The target is a bacterial adenylate cyclase.

Target sequence: MTDTESLTRAFDSGAVDYVKKPFNKAELLARIHTHIELKKSRDLIKEKNKELEYEKEKSDALLHNILPHETAEELKKYGKAQTKYYESASVLFTDFKGFTKIAESLSPKELVEELDFIFTKFDDIIAKFKLEKIKTIGDAYMCAGGIPVANAKNSFAMVLAGLEIQEFMTAHNLEKIQKQAVLWHLRLGIHTGELIAGVVGKQKFAYDVWGDTVNTASRMESAGEPGKVNISDSTYEIVKDFFDCTFRGKIAVKNKGEIAMYFVERIKPRFAKDAAGFEPNALFWSYIGL

Starting minibinder sequence: SDRDDDDDDDRRSAFSRLNDDDDDDRRRRFGRGSDDDKIEEIKLLESMLRYLLRQLASGNPKNPEQIIKLIIAIIKLLIELKKQ

This is the structural model for those sequences.
């Protein structure tokens, strides 16, 4: 039925409730058409706004895969991101001891898949503790705490992450034992100190860190032992009241003299949810936060 | 060659330079060969054994039969390694 037929039917059916004023069929049809066109326009605008919001969210997600949130927002707002100095940041390094033997025991495809699986789990762990991934280079993994936003409790988060990373590697290696496969010997080191962080490069932007603290953290990894969390004295002095640690003595470190080092064994029983000492309880969080 | 490619990547330069600084130490460790590898394997297995023993001692371990089987497997591996 046409709009004219519908209006004529309303008149013919005795529309007593219809306004008593004179009525022009052509004017009414024109008003109806205008309302339909306005509704169509509003619906199209609404649809386009939803599409724009989706594309914006997608673009933001991609940028935040490359840069920390605060750094990405600074770059979006000002077209650049400033290098920042941090008085107390923690740096974690991992490396696989004897990686050449692991690489020889696997096809290139299997090796890349296993590394990707392991580093994805590391990514999940450090994200849980709000730590910042810096990079991977081959079999080495690097992250930092207390950047881009300063956080006085970052060393606690980093030690927790280190414990959880080694716990994950223990579970991974137990699966390897069941399959009679080669074990992955992860060394892990943590150091806390001053550093500079920022965005470098014009192509393939990278958030990175610089300073003696970075070098010292790498040495903590190199001086570590598979399955252990090795920390320097600087990190130990910050976290010692919450973790059971074993003093290793002063250990010679290339180009840095002797450094006092500790293995972190577990969260102290008072602050642990689990008997093994890998998960902090509510009391721990009441002191530390995050 | 792989190291040369890594050193050419400006975005990884700081980390690559740190790895380059360790090259002499790695060469010395390679000179000590299979004995160092065996020592590291024993240390890892002992760490894993300690982890499993703590899980078993927790009072309510999730899967104690599997934990015990893994403990036995690790002890057998340690015995074999220490014989060599």
């Amino acid at each position: 039925m046409t709009d004219t037929e519908s209006l004529t039917r309303a008149f013919d059916s005795g529309a007593v409730d219809y306004v008593k004023k004179p009525f022009n069929k052509a004017e009414l049809l024109a008003r109806i058409h205008t309302h339909i066109e306005l509704k169509k326009s509003r619906d199209l605008i609404k649809e386009k706004n939803k599409e724009l919001e989706y594309e914006k969210e997608k673009s933001d997600a991609l940028l935040h895969n490359i840069l920390p949130h605060e750094t990405a927002e600074e770059l979006k707002k000002y077209g650049k991101a400033q290098t920042k100095y941090y008085e107390s940041a923690s740096v974690l390094f991992t490396d696989f001891k004897g990686f050449t033997k692991i690489a020889e025991s696997l096809s290139p495809k299997e090796l890349v898949e296993e590394l990707d699986f392991i580093f994805t789990k590391f990514d999940d762990i450090i994200a849980k503790f709000k730590l910042e991934k810096i990079k991977t280079i081959g079999d080495a993994y690097m992250c930092a705490g207390g950047i881009p936003v300063a956080n006085a409790k970052n060393s606690f988060a980093m030690v927790l992450a280190g414990l959880e990373i080694q716990e994950f590697m223990t579970a991974h290696n137990l699966e390897k034992i069941q399959k009679q496969a080669v074990l992955w010997h992860l060394r892990l080191g943590i150091h806390t100190g001053e550093l500079i962080a920022g965005v470098v490069g014009k192509q393939k932007f990278a958030y990175d860190v610089w300073g003696d603290t970075v070098n010292t953290a790498s040495r903590m990894e190199s001086a570590g032992e598979p399955g252990k969390v090795n920390i320097s004295d600087s990190t130990y002095e910050i976290v010692k009241d919450f973790f059971d640690c074993t003093f290793r003595g002063k250990i010679a470190v290339k180009n840095k003299g002797e450094i006092a080092m500790y293995f972190v064994e577990r969260i102290k029983p008072r602050f642990a949810k689990d008997a093994a000492g890998f998960e902090p309880n509510a009391l721990f969080w009441s002191y530390i936060g995050l | 060659s792989d190291r040369d490619d890594d050193d050419d990547d400006d975005r990884r330069s700081a980390f690559s330079r740190l790895n380059d600084d360790d090259d002499d130490d790695r060469r010395r460790r390679f000179g000590r060969g299979s004995d160092d590898d065996k020592i590291e394997e024993i240390k890892l297995l002992e760490s894993m054994l300690r982890y499993l023993l703590r899980q078993l001692a927790s009072g309510n371990p999730k899967n104690p039969e599997q934990i015990i089987k893994l403990i036995i497997a690790i002890i057998k591996l340690l015995i074999e390694l220490k014989k060599q």

All structures and effects described here come from computation, and none has been measured in the laboratory.

R12E with S58T is predicted to be unfavorable for binding. Neither Arg nor Glu at binder loop position 12 holds a steady contact. Thr58, with its extra methyl group, rests against the target's Ala275, which Ser58 only grazes. The binder also shifts, and the contacts do not explain the decline. The starting design remains the template.

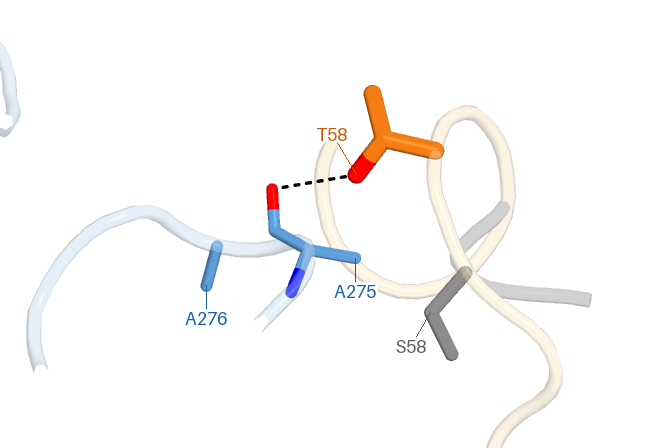
S58T beside target Ala275 and Ala276, with the old side chain gray, the new one orange and target residues blue. In every panel, a dashed line is a polar contact in that particular model; a bond that most other predictions lack is treated as absent in the text.

The N19D, Y51F mutant is predicted to underperform the template by a wide margin, and cannot be placed reliably on the target. Binder Asn19 has no stable contact to lose. Tyr51, on the binder's fourth helix, hydrogen-bonds to target Glu167 and lies against Thr170 and Phe278. Phe keeps the ring but lacks the hydroxyl, a plausible cause, although N19D may contribute.

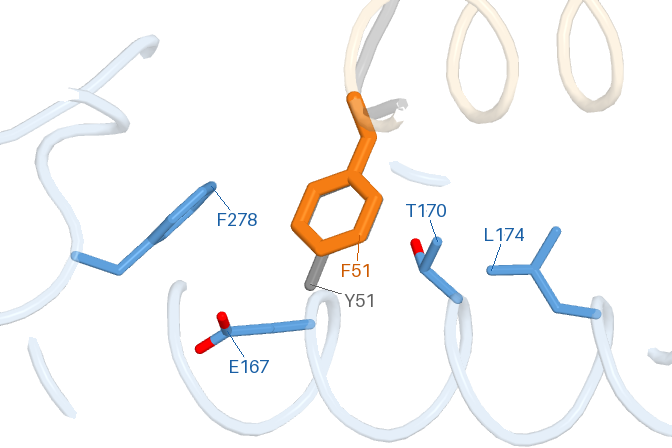
Y51F with target Glu167, Thr170, Leu174 and Phe278.

The L44S substitution sharply reduces predicted affinity, leaving no dependable bound structure. Leu44, on the same helix, nestles against the target's Leu183, His185 and Pro226. Small, polar serine probably leaves this space unfilled and forfeits the benefit of burying nonpolar surface.

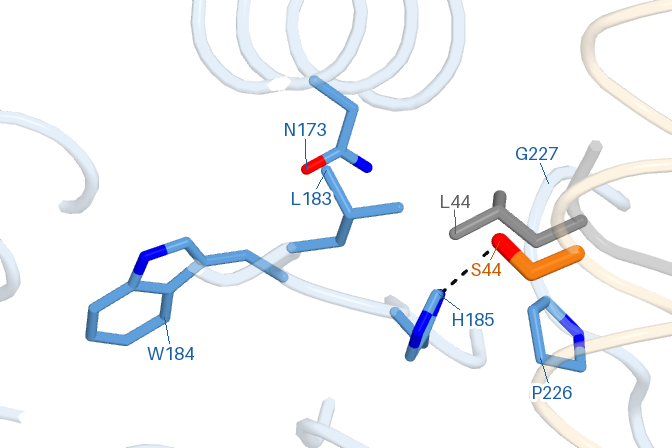
L44S among target residues including Leu183, His185 and Pro226.

Together, E40D and Q55K make the binder stickier toward the target in the model. Binder Glu40 lies against target Lys97 and Pro226; the shorter Asp gives up Pro226 but forms a salt bridge with Lys97. Lys55, like the Gln it replaces, only brushes target Ala276. As the binder shifts, its Glu41 settles against target Leu183 and His185. The new charge pair is a likely contributor, though neither substitution is tested alone. Both enter the template.

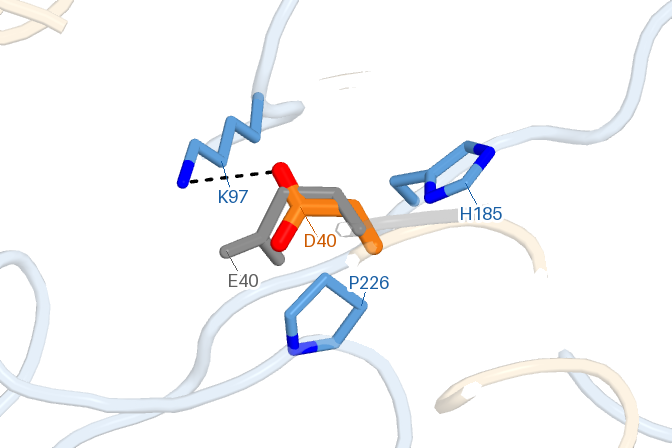
E40D with target Lys97, His185 and Pro226.

L52R is predicted to be strongly unfavorable, and no convincing complex emerges. Binder Leu52 meets Leu174 on a target helix. Arginine brings a long, charged side chain to this leucine pairing, where it is presumably hard to accommodate.

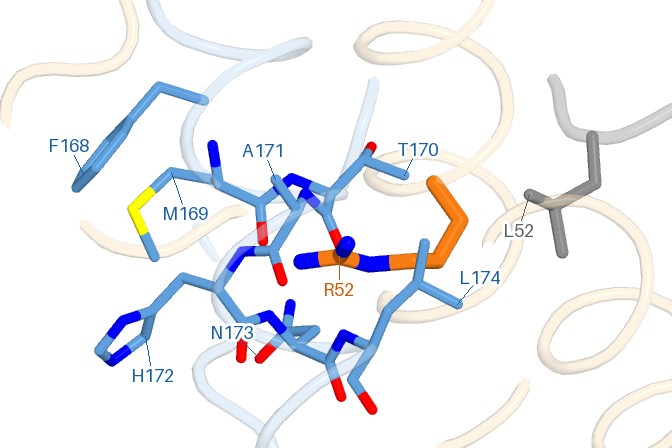
L52R laid onto the earlier design's pose, near target Thr170, Asn173 and Leu174.

The D8E, L44S mutant falls far short of the template in the prediction, with its position on the target uncertain. Asp8, in the binder's first helix, has no lasting contact, while Ser44 again removes the leucine that fits against target Leu183, His185 and Pro226. L44S alone had the same effect earlier, so it probably suffices here.

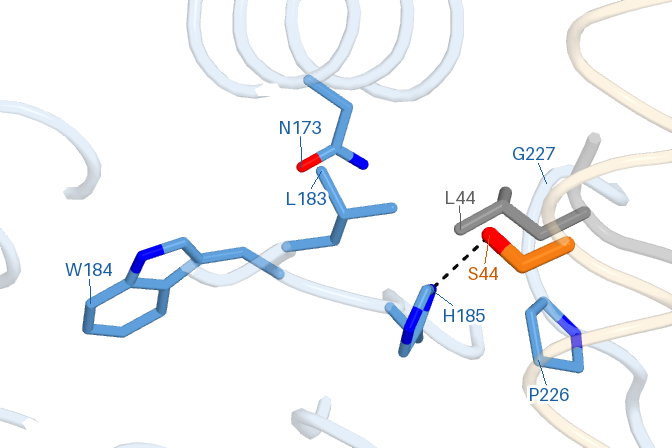
L44S in the double mutant, near target Leu183, His185 and Pro226.

The N19W substitution is roughly neutral for predicted affinity. Although the binder shifts, neither Asn nor Trp at this loop position engages the target steadily. A large aromatic ring seems to add little without a surface to cover, and the template keeps Asn19.

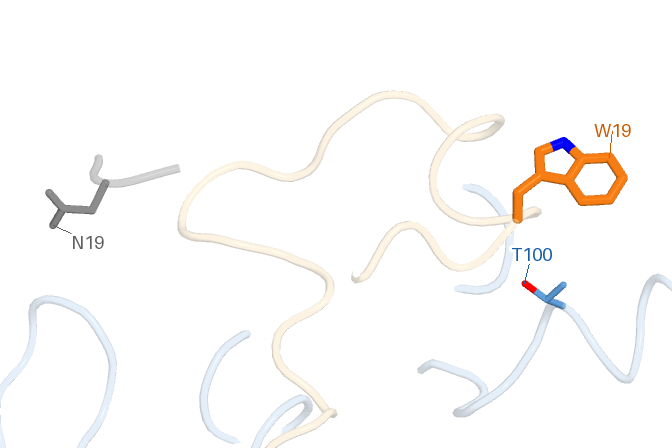
N19W near target Thr100, with the old binder laid onto the new pose.

S47V renders the binder stickier toward the target, as modelled. Ser47, on the fourth helix, hardly reaches target Gly227, whereas valine sits against both Gly227 and Lys228 as the binder adjusts. Glycine leaves the target's loop backbone exposed, and a compact nonpolar side chain probably covers it better. Val47 joins the template.

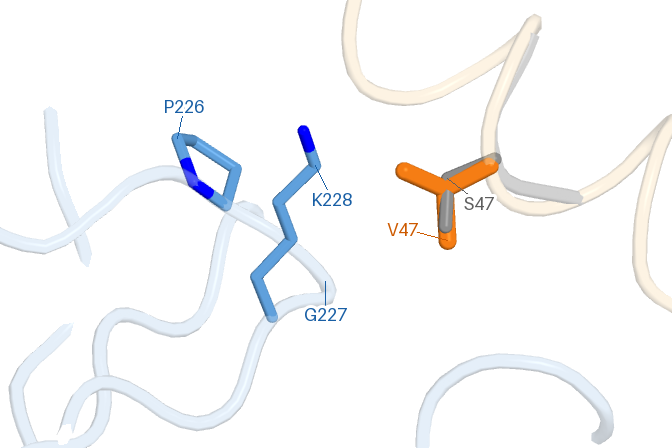
S47V against target Pro226, Gly227 and Lys228.

D40G with E41Y is unfavorable for predicted binding. Binder Gly40 loses the salt bridge to target Lys97. Tyr41 lies against target Leu183 and His185, but without the hydrogen bond that Glu41 makes to His185. In the shifted complex, binder Arg17 and Leu18 also let go of target Ser218 and Ile137. A new salt bridge from binder Asp37 to target Lys101 apparently fails to compensate, and the two substitutions' effects cannot be separated.

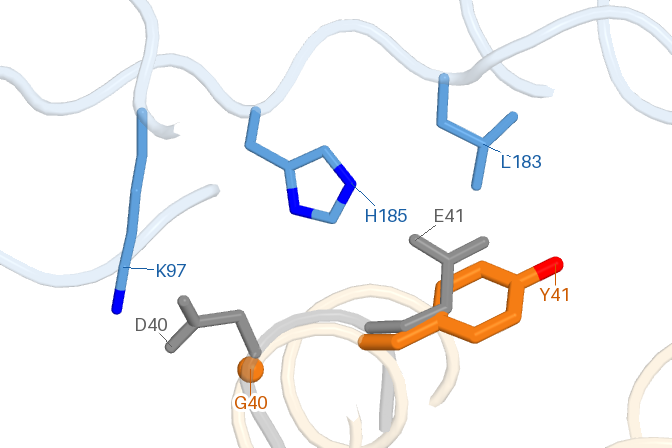
E41Y and D40G with target Lys97, Leu183 and His185.

The R29A, L44N mutant is computed to perform far below the template. Ala29 removes a binder positive charge near target Arg187, which in principle should help. Asn44 hydrogen-bonds to target His185 and still touches Pro226, but loses Leu183. Binder Glu41 meanwhile loses its own bond to His185, and binder Leu70 leaves target Leu174. As with serine, a polar residue seems a poor replacement for Leu44, though R29A may share responsibility.

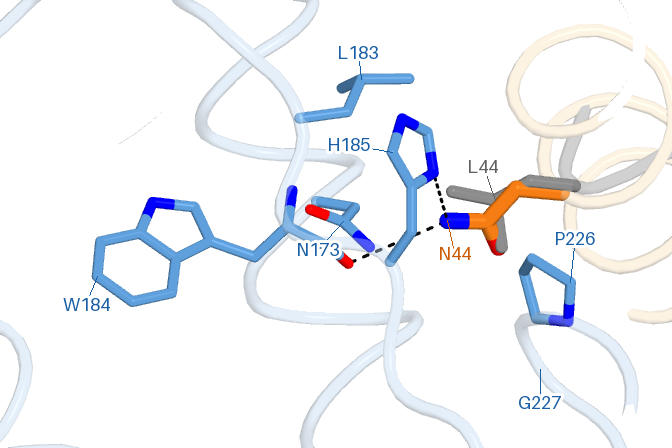
L44N with target residues including Leu183, His185 and Pro226.

The L18Y and M48I substitutions greatly reduce expected affinity. Leu18, in the binder's second helix, rests on target Ile137, whereas Tyr18 finds no steady partner. Flexible Met48 spans target Thr170, Asn173, Leu174 and Ile177; the shorter, branched Ile misses Thr170. The binder moves and gains salt bridges, including one from its Arg54 to target Glu167. These apparently cannot offset the poorer fit, which could stem from either substitution.

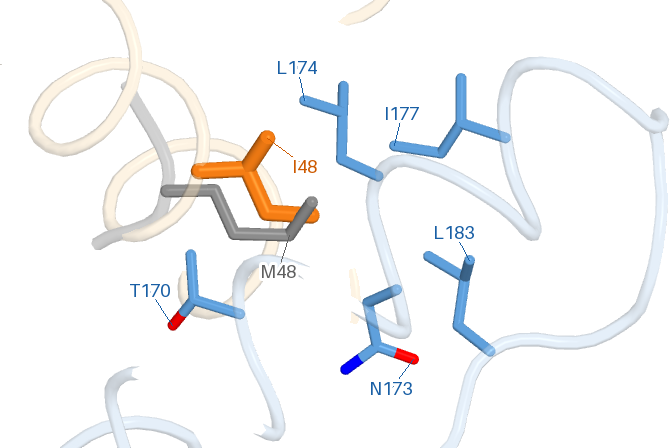
M48I beside target Thr170, Asn173, Leu174 and Ile177.

A14K and L44F leave the binder much less sticky in the model, with no trustworthy placement on the target. Binder Ala14 skims target Val214 and Asn215, where lysine may lack room. Phe44 stays hydrophobic but may be too bulky for leucine's niche among target Leu183, His185 and Pro226. Either could be responsible.

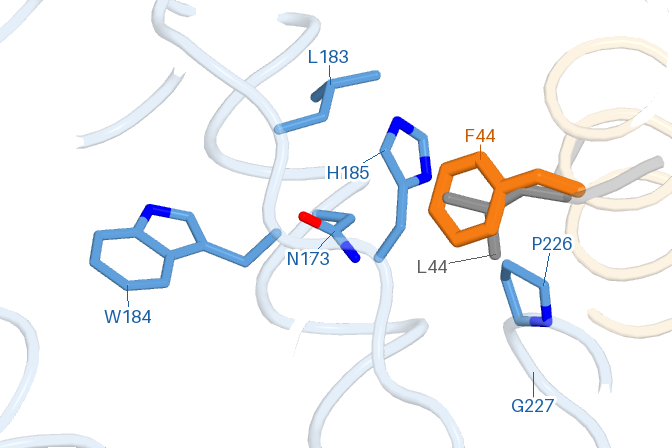
L44F among target residues including Leu183, His185 and Pro226.

F15W has essentially no predicted effect on binding. In the template, binder Phe15 holds no steady contact, while Trp15 spreads over target Phe93, Lys135, Ile137 and Ala140. Binder Leu18 loses Ile137 as the complex rearranges, so one hydrophobic contact may simply be traded for another. The template retains Phe15.

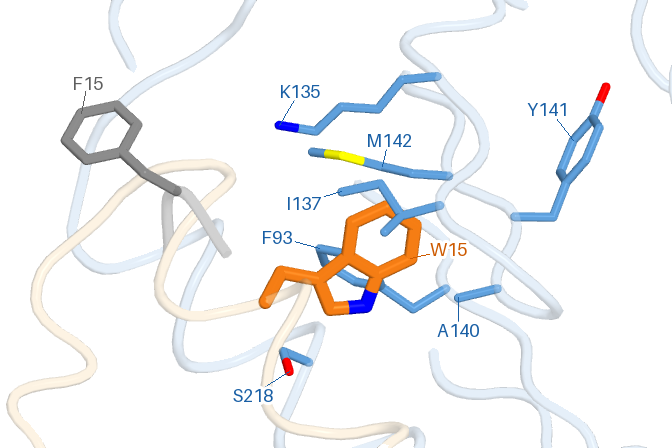
F15W near target Phe93, Lys135, Ile137 and Ala140, with the old binder laid onto the new pose.

The F15I, L45F mutant is predicted to underperform the template. Binder Ile15 makes only glancing contact with target Val209 and Trp210. Phe45 keeps leucine's contact with target Leu183 and also reaches Ile177, but the binder shifts, its Glu41 leaving Leu183 and its Leu18 leaving target Ile137. These losses may outweigh the gains, with neither substitution singled out.

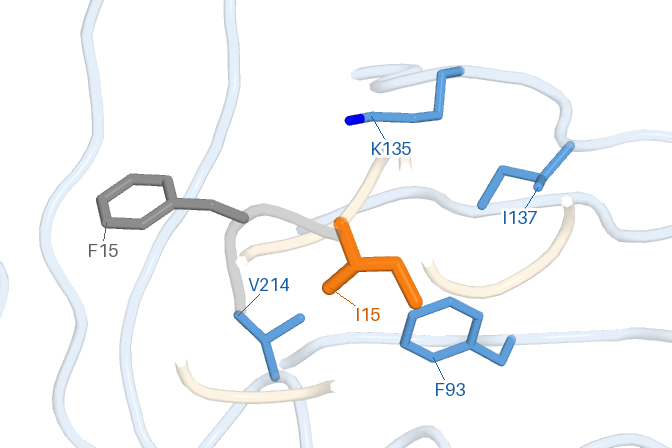
F15I near target Phe93, Lys135, Ile137 and Val214, with the old binder laid onto the new pose.

The R26E and N63D substitutions enhance predicted affinity. Arg26, in the binder's third helix, only grazes target Asp139, and Glu26 has no steady contact. Neither Asn nor Asp at binder loop position 63 engages the target. The binder becomes more negative and shifts, but direct contacts do not explain the gain. Both substitutions are kept.

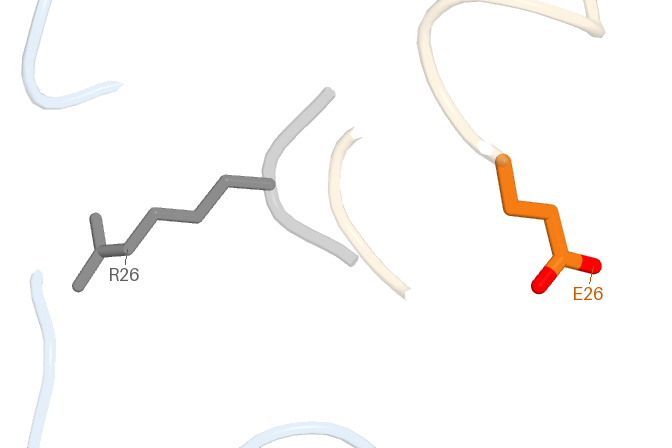
R26E with the old binder laid onto the new pose, and no target residue close enough to be drawn.

The best design combines R26E, E40D, S47V, Q55K and N63D. It is predicted to bind far better than the starting design, with a confidently modelled interface.

Final sequence: SDRDDDDDDDRRSAFSRLNDDDDDDERRRFGRGSDDDKIDEIKLLEVMLRYLLRKLASGNPKDPEQIIKLIIAIIKLLIELKKQ

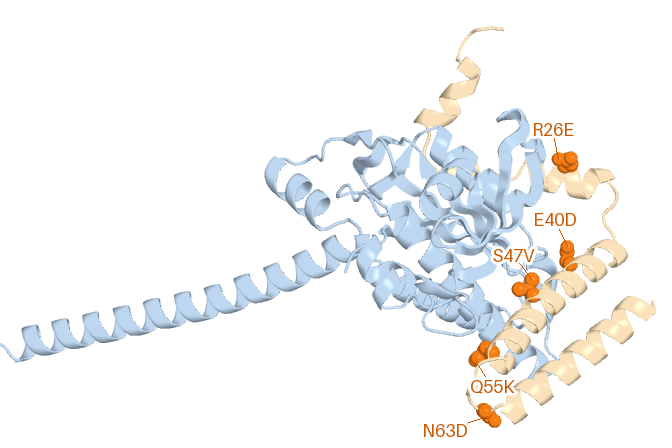
The final complex, with the target pale blue, the binder pale orange and side chains that differ from the start as orange spheres.

The predictions favor a binder whose fourth helix presents well-fitted nonpolar side chains. The clearest preferences are Leu44 against target Leu183, His185 and Pro226, Val47 against target Gly227 and Lys228, and Leu52 against target Leu174. Binder Met48, Leu70, Ile74 and Leu77 extend this coverage around target Leu174 and Ile177, while binder Ala14, Phe15 and Leu18 form a second patch around target Phe93 and Ile137.

Around this core, the favored design pairs binder Asp40 with target Lys97, Glu41 with target His185, Lys43 with target Glu225, and Tyr51 with target Glu167, though none of these polar contacts is tested in isolation. The predictions argue against serine at binder position 44 and arginine at 52, and, less directly, against Asn or Phe at 44 and losing Tyr51's hydroxyl. Added bulk at 15 or 19 brings no predicted benefit.